# Recognition of a Tyr recombinase domain by a nanobody

The surface covered by this nanobody centered on a helix that displayed leucines among polar and charged side chains, with loops on its flanks. It belonged to a Tyr recombinase domain-containing protein from Lactobacillales, of which the sequence below may be a single domain.

Target: MQQVVLPIKDSNVLKEVQDTLLNNFKAGRRNYTIFQVGKATLLRVSDVMGLKLADIFNPDGSIKQNAFIHDRKTGKPNTLYLKPVQTELLLYRQWLLDHKLESAWLIQQNMNSEWLFPSTSRPDRPITEKQFYKIMARVGDLLGINYLGTHTMRKTGAYRVYTQSNYNIGLVMHLLNHSSEAMILTYLGLPGHDEMAGVLFI

Starting nanobody: EVQLVESGGGLVQPGRSLTLSCAASGFSSRIDLMGWYRQAPGKQRELVAAITSTKTKYADSVKGRFTISRDNAKNSIYLQMNSLRPEDTALYYCAALRLGATEPVYWGQGTQVTVSS

Numbering runs sequentially along each chain and follows no antibody scheme. Initially, the binder's CDR1 and CDR2 covered target L97 and L101 and made polar contacts with target R93, Q94, D98 and E102, while CDR3 reached target L53, L96, K100 and N112.

All structures and binding effects described here were computed, and none has been checked by experiment. A script chose the mutations, always in the binder, and each variant was built on and compared with the baseline, the best design up to that point.

## 1. V105H

Binder V105, in CDR3, grazed target N110 and M111. Its mutation to histidine was predicted to be neutral and was not kept. The histidine rested against target Q109, while binder L97 lost contact with target N112, so gain and loss may have canceled.

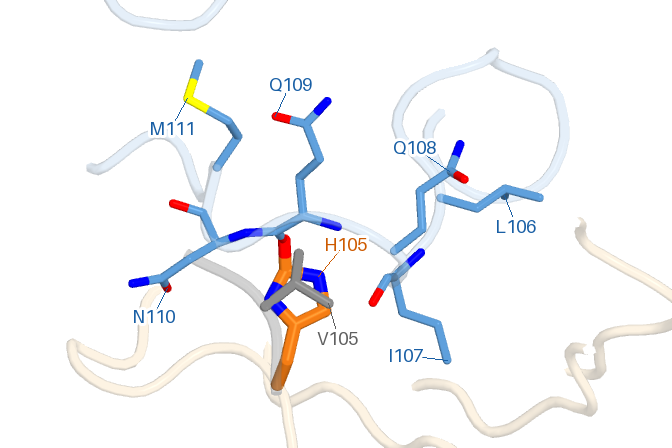
V105H beside target Q109, N110 and M111, with the old side chain in gray, the new one in orange and target residues in blue. Here and below, any dashes link polar atoms that lie close in one sampled model; the discussion ignores those that don't recur across predictions.

## 2. T54S

In CDR2, binder T54 lay against target Q94 and hydrogen-bonded to both Q94 and D98. Serine was predicted to leave binding unchanged, and the baseline stood. The hydrogen bonds survived while the packing disappeared, suggesting that threonine's methyl group contributed little.

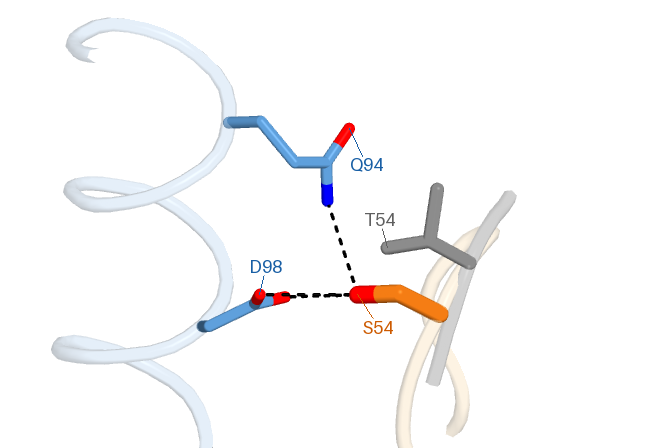
T54S with target Q94 and D98.

## 3. T52K

Binder T52, also in CDR2, sat against target L97 and L101 and hydrogen-bonded to D98. Lysine in its place was predicted to be strongly deleterious and was rejected. The complex could not be modeled with confidence. Probably a long, charged side chain could not fit where compact threonine had suited both the leucines and the aspartate.

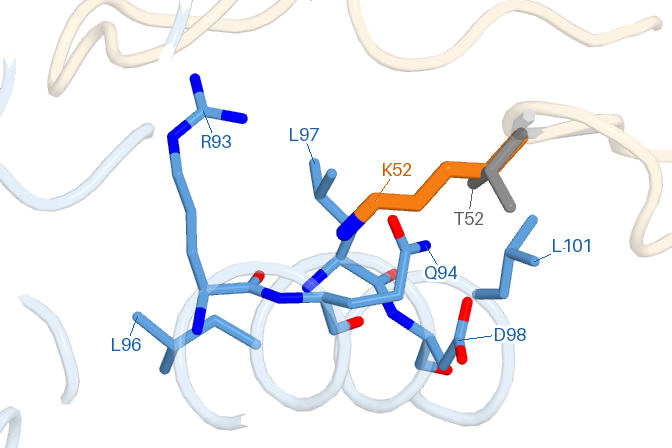
T52K, overlaid on the baseline pose, near target L97, D98 and L101.

## 4. S53Y

Binder S53 in CDR2, hydrogen-bonded to target Q94, was changed to tyrosine. The predicted effect was neutral, so serine stayed. The ring found no lasting partner, binder T52 and T54 lost their hydrogen bonds to target D98, and binder K55 moved its salt bridge from target E102 to D98. This polar network appeared able to rearrange at little cost.

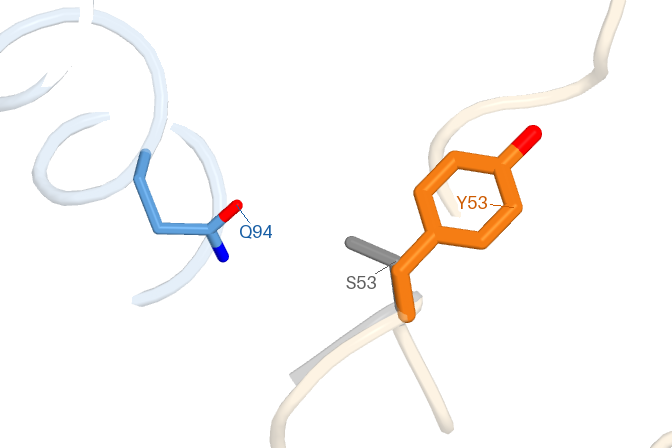
S53Y beside target Q94.

## 5. L33I

Binder L33 in CDR1 leaned on target L101. Isoleucine was predicted to be neutral and was not adopted. It met target L97 instead, apparently trading one hydrophobic contact for a comparable one.

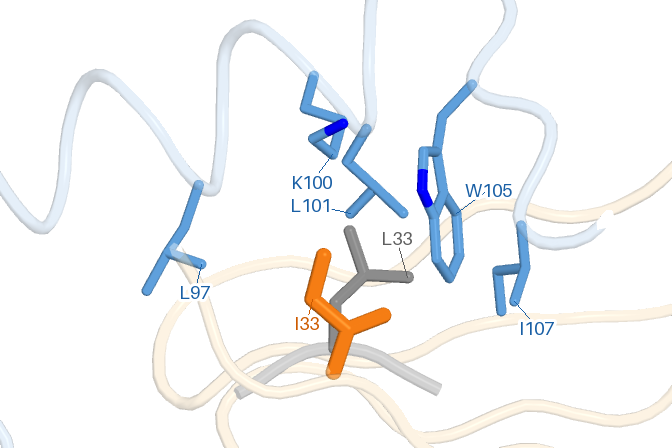
L33I with target L97, K100 and L101.

## 6. S29L

Binder S29 in CDR1 made only glancing contact with target P59. Mutation to leucine was predicted to boost binding, and this variant became the baseline. The contacts did not explain the gain: leucine had no consistent partner, and binder L99 lost touch with target L53.

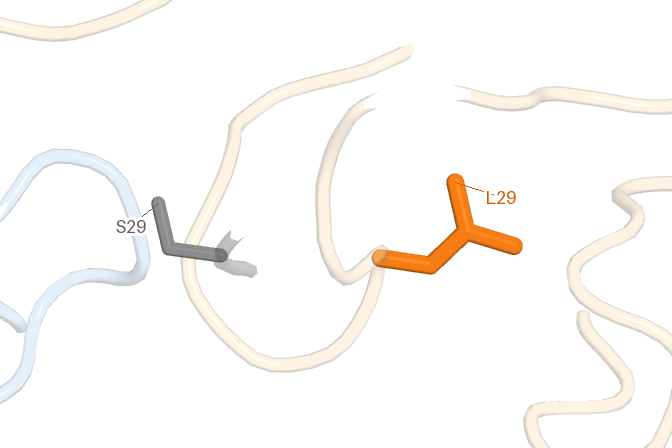
S29L, with the earlier binder overlaid on the new pose and no target residue near enough to draw.

## 7. L99F

Binder L99 in CDR3 nestled among target R93, L96, L97 and K100. Phenylalanine was predicted to diminish binding and was discarded. It kept those neighbors, reached target L53 and made a backbone hydrogen bond to R93. Binder L33 also gained target L97, but binder K57 lost its hydrogen bond to the backbone of target E102. The larger ring may have added local contacts at the expense of the overall fit.

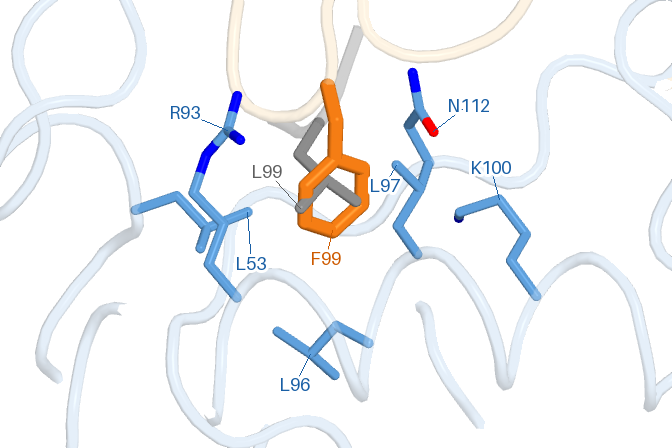
L99F among target L53, R93, L96, L97 and K100.

## 8. R98M

Binder R98 in CDR3, which made a backbone hydrogen bond to target N112, became methionine. The mutation was predicted to be neutral, and arginine remained. Methionine lacked that bond and only brushed target P59 and K100, suggesting that neither the bond nor the positive charge was essential.

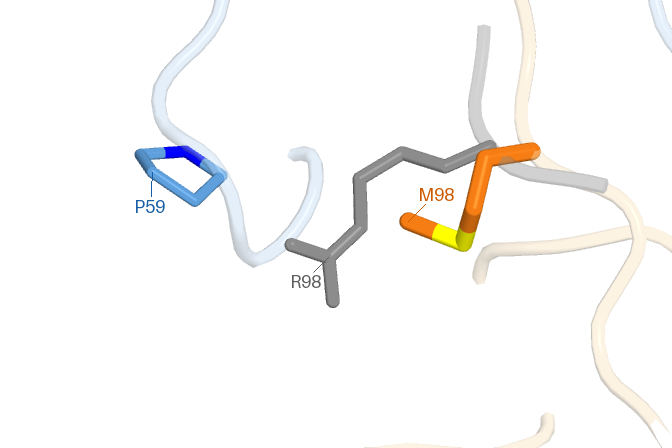
R98M near target P59.

## 9. P104S

Binder P104 in CDR3 had no persistent contact with the target. Serine was predicted to be beneficial and entered the baseline. It was equally detached, but the pose shifted: binder L97 reached target L106, while binder L99 exchanged target K100 for L53 and gained a backbone hydrogen bond to R93. Removing proline's backbone constraint may have let the loop settle more favorably.

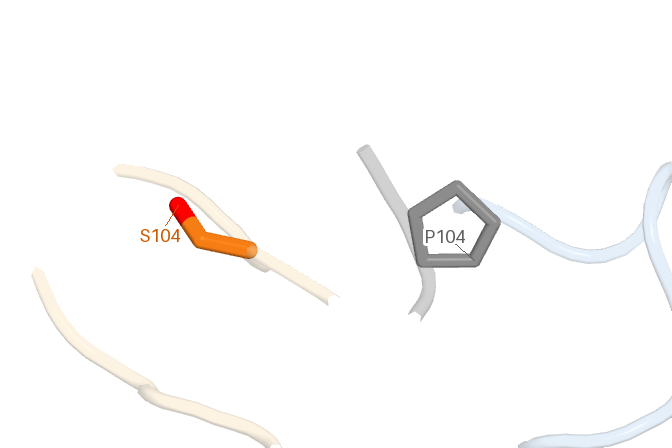
P104S, with the previous binder superimposed on the new pose and no target residue within drawing distance.

## 10. D32E, L99W and G100L

This variant enlarged binder D32 to glutamate, L99 to tryptophan and G100 to leucine. In CDR1, D32 had formed a salt bridge with target R93 and touched L97. In CDR3, L99 had contacted target L53, L96 and L97, with a backbone hydrogen bond to R93, and G100 had skimmed target L53 and the loop around P59. Together the mutations were predicted to be deleterious, and none was kept.

Both new CDR3 side chains lay against target L53 and F57, among others, but the pose moved and the glutamate held no partner. Binder A101 also lost its main-chain hydrogen bond with target A54. Added hydrophobic contact seemingly failed to repay the polar losses, although no single mutation could be blamed.

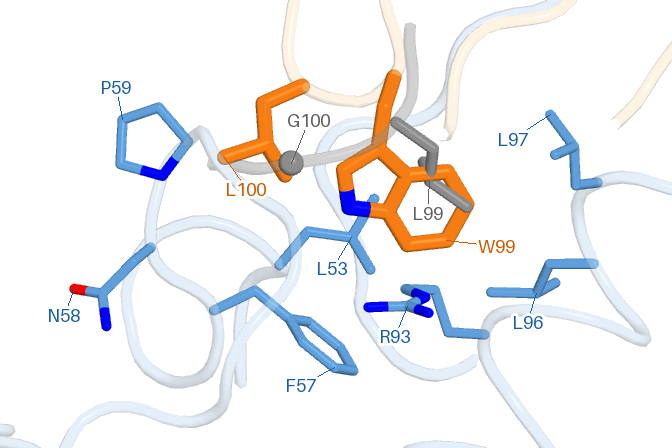
L99W and G100L with target L53, F57, P59, R93 and L97.

## 11. L33I, K57Y and E103D

Binder L33, which now touched target K100, L101 and L106, became isoleucine. Binder K57 in CDR2, lying along target L101 and E102 and bonded to the latter's backbone, became tyrosine. Binder E103 in CDR3, salt-bridged to target K100 and bonded to the S113 backbone, became aspartate. The combination was predicted to diminish binding sharply and was rejected.

Isoleucine touched only target L97, tyrosine only target L101, and aspartate nothing consistently. Binder A101 lost its main-chain bonds with target A54 and N58. Aspartate may have been too short to reach glutamate's partners, but its effect was not isolated.

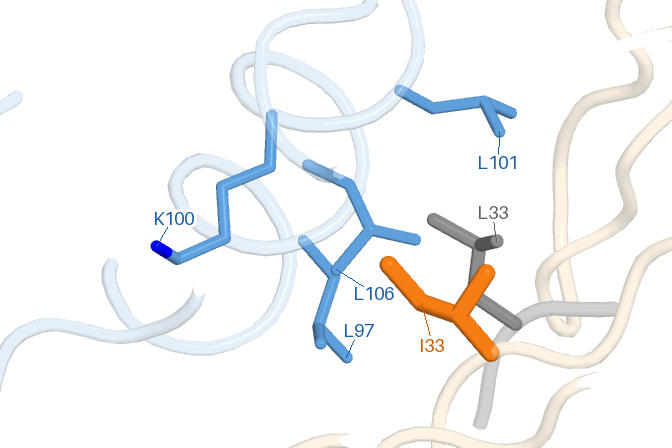
L33I amid target L97, K100, L101 and L106.

## 12. L29S

Binder L29, by now resting on target P59 and D60, was returned to serine. The reversal was predicted to be neutral, and leucine stayed. Serine only grazed target D60. Leucine's earlier advantage may therefore have depended on the pose that preceded P104S.

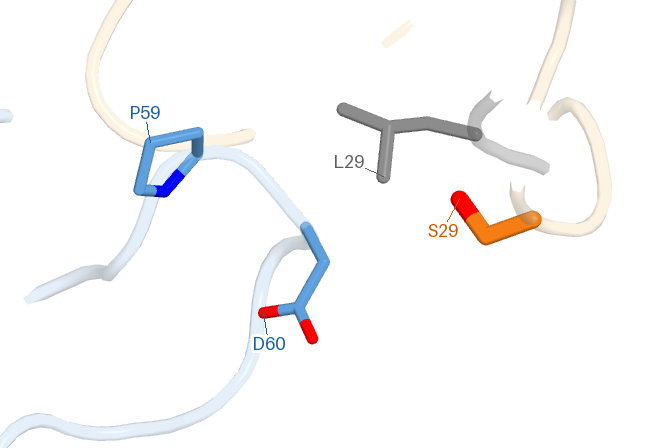
L29S beside target P59 and D60.

## 13. V105Y

In this baseline, binder V105 contacted target L106. Tyrosine was predicted to boost binding and was carried forward. It lay against target N110 and N112, although binder L97 lost target L106. A long aromatic side chain with a polar tip plausibly suited this amide-rich patch. Histidine had brought no gain, but it was smaller and had been tried on a different baseline.

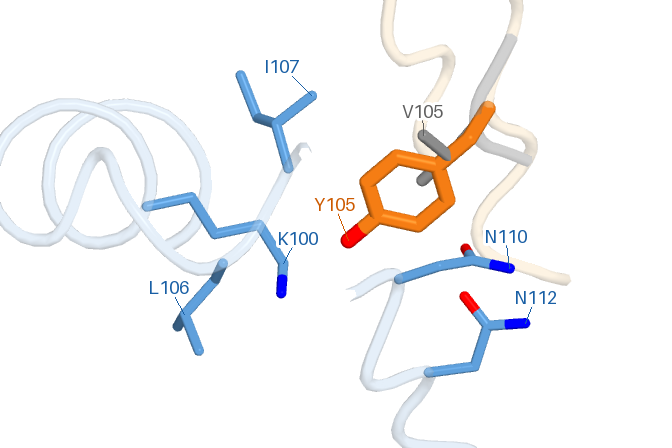
V105Y with target L106, N110 and N112.

## 14. I31L, S53A and R98F

Leucine replaced binder I31, a CDR1 residue without a stable target contact. Alanine replaced binder S53, hydrogen-bonded to target Q94, and phenylalanine replaced binder R98, now just brushing target P59. The set was predicted to be beneficial and became the baseline.

The new leucine stayed out of contact, alanine gave up the hydrogen bond, and phenylalanine settled against target D60. Binder framework residue W107 lost contact with target I107. The ring supplied the only evident new packing, but the gain could be assigned only to the set.

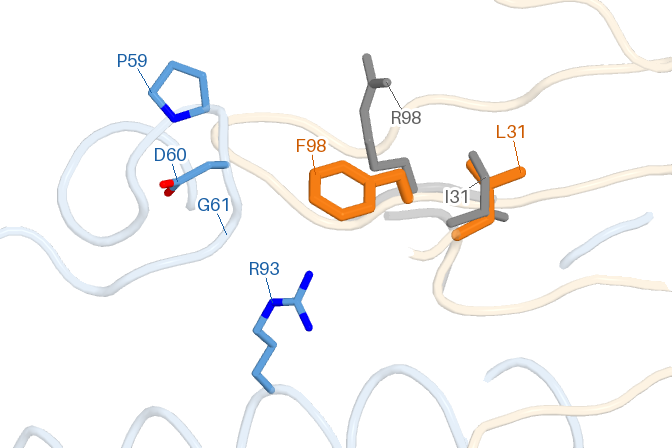
R98F and I31L near target P59, D60, G61 and R93.

## 15. F98N

Binder F98, resting against target D60, was mutated to asparagine. This was predicted to be deleterious, so phenylalanine was retained. Asparagine scarcely reached target P59 and R93, and binder L29, Y37 and K57 lost their packing with target D60, I107 and E102, respectively. Since methionine had earlier matched arginine, a large side chain here may have helped to seat the binder.

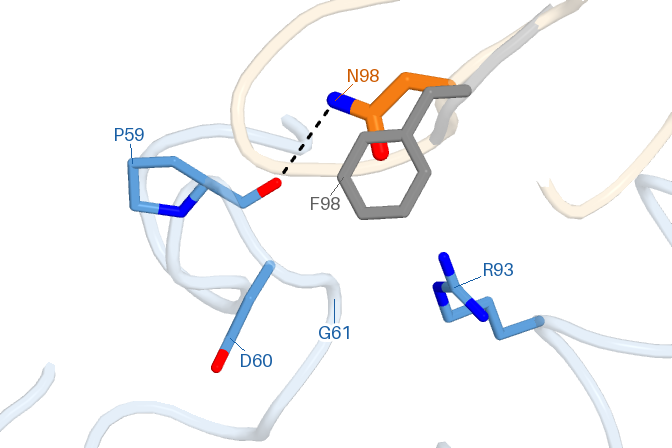
F98N with target P59, D60, G61 and R93.

## 16. I51L, L97T and Y105A

Binder I51 in CDR2, in slight contact with target L101, became leucine. Binder L97, lying against target K100, became threonine, and binder Y105, against target Q109 and N112, became alanine. The variant was predicted to be strongly deleterious and was set aside.

Position 51 kept its slight contact, but both shortened CDR3 residues disengaged. The pose shifted, and binder A50, K57 and F98 also lost packing. Removing CDR3's supports was a likely cause, though the individual contributions remained unresolved.

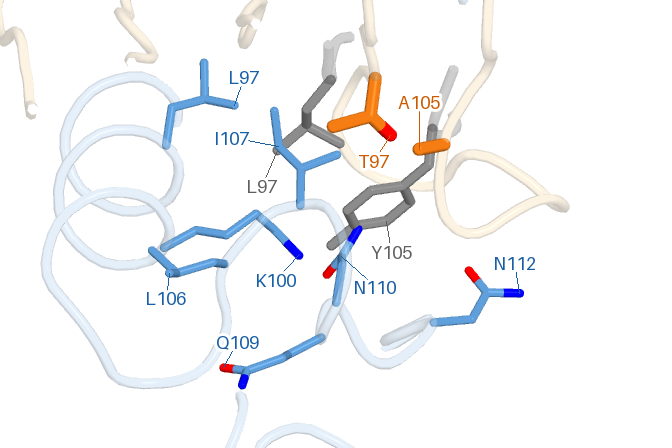
Y105A and L97T near target K100, Q109, N110 and N112.

## The final design and the preferences of the target

The best design overall was variant 14, which carried S29L, I31L, S53A, R98F, P104S and V105Y. It was predicted to bind far better than the starting nanobody, and its interface was modeled with confidence.

Final nanobody: EVQLVESGGGLVQPGRSLTLSCAASGFSLRLDLMGWYRQAPGKQRELVAAITATKTKYADSVKGRFTISRDNAKNSIYLQMNSLRPEDTALYYCAALFLGATESYYWGQGTQVTVSS

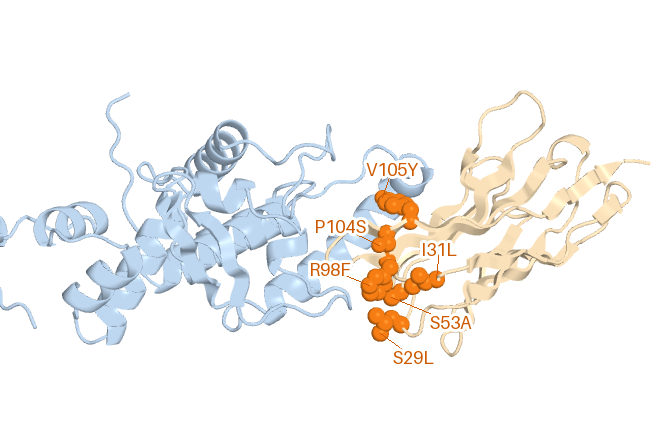
The whole final complex, with the target in pale blue, the binder in pale orange and side chains that differ from the start as orange spheres.

The predictions favored a compact hydrophobic center with a polar rim. Binder L33, A50 and T52 covered target L101, and binder L99 lay among target L53, L96 and L97. Small hydroxyl-bearing residues at binder positions 52 and 54 suited target D98. Binder D32, K55 and E103 supplied opposite charges for target R93, E102 and K100, respectively, while binder K57 and A101 hydrogen-bonded to the target's backbone.

At the edges, the models preferred phenylalanine at binder position 98, tyrosine at 105 and serine over proline at 104, whereas position 53 was tolerant. They disfavored lysine at 52, asparagine at 98 and aromatic bulk at 99, along with combinations that broke the salt bridges of binder D32 or E103 or shortened binder L97 and Y105. Extra local contact was not reliably favored when it came at the cost of polar contacts elsewhere.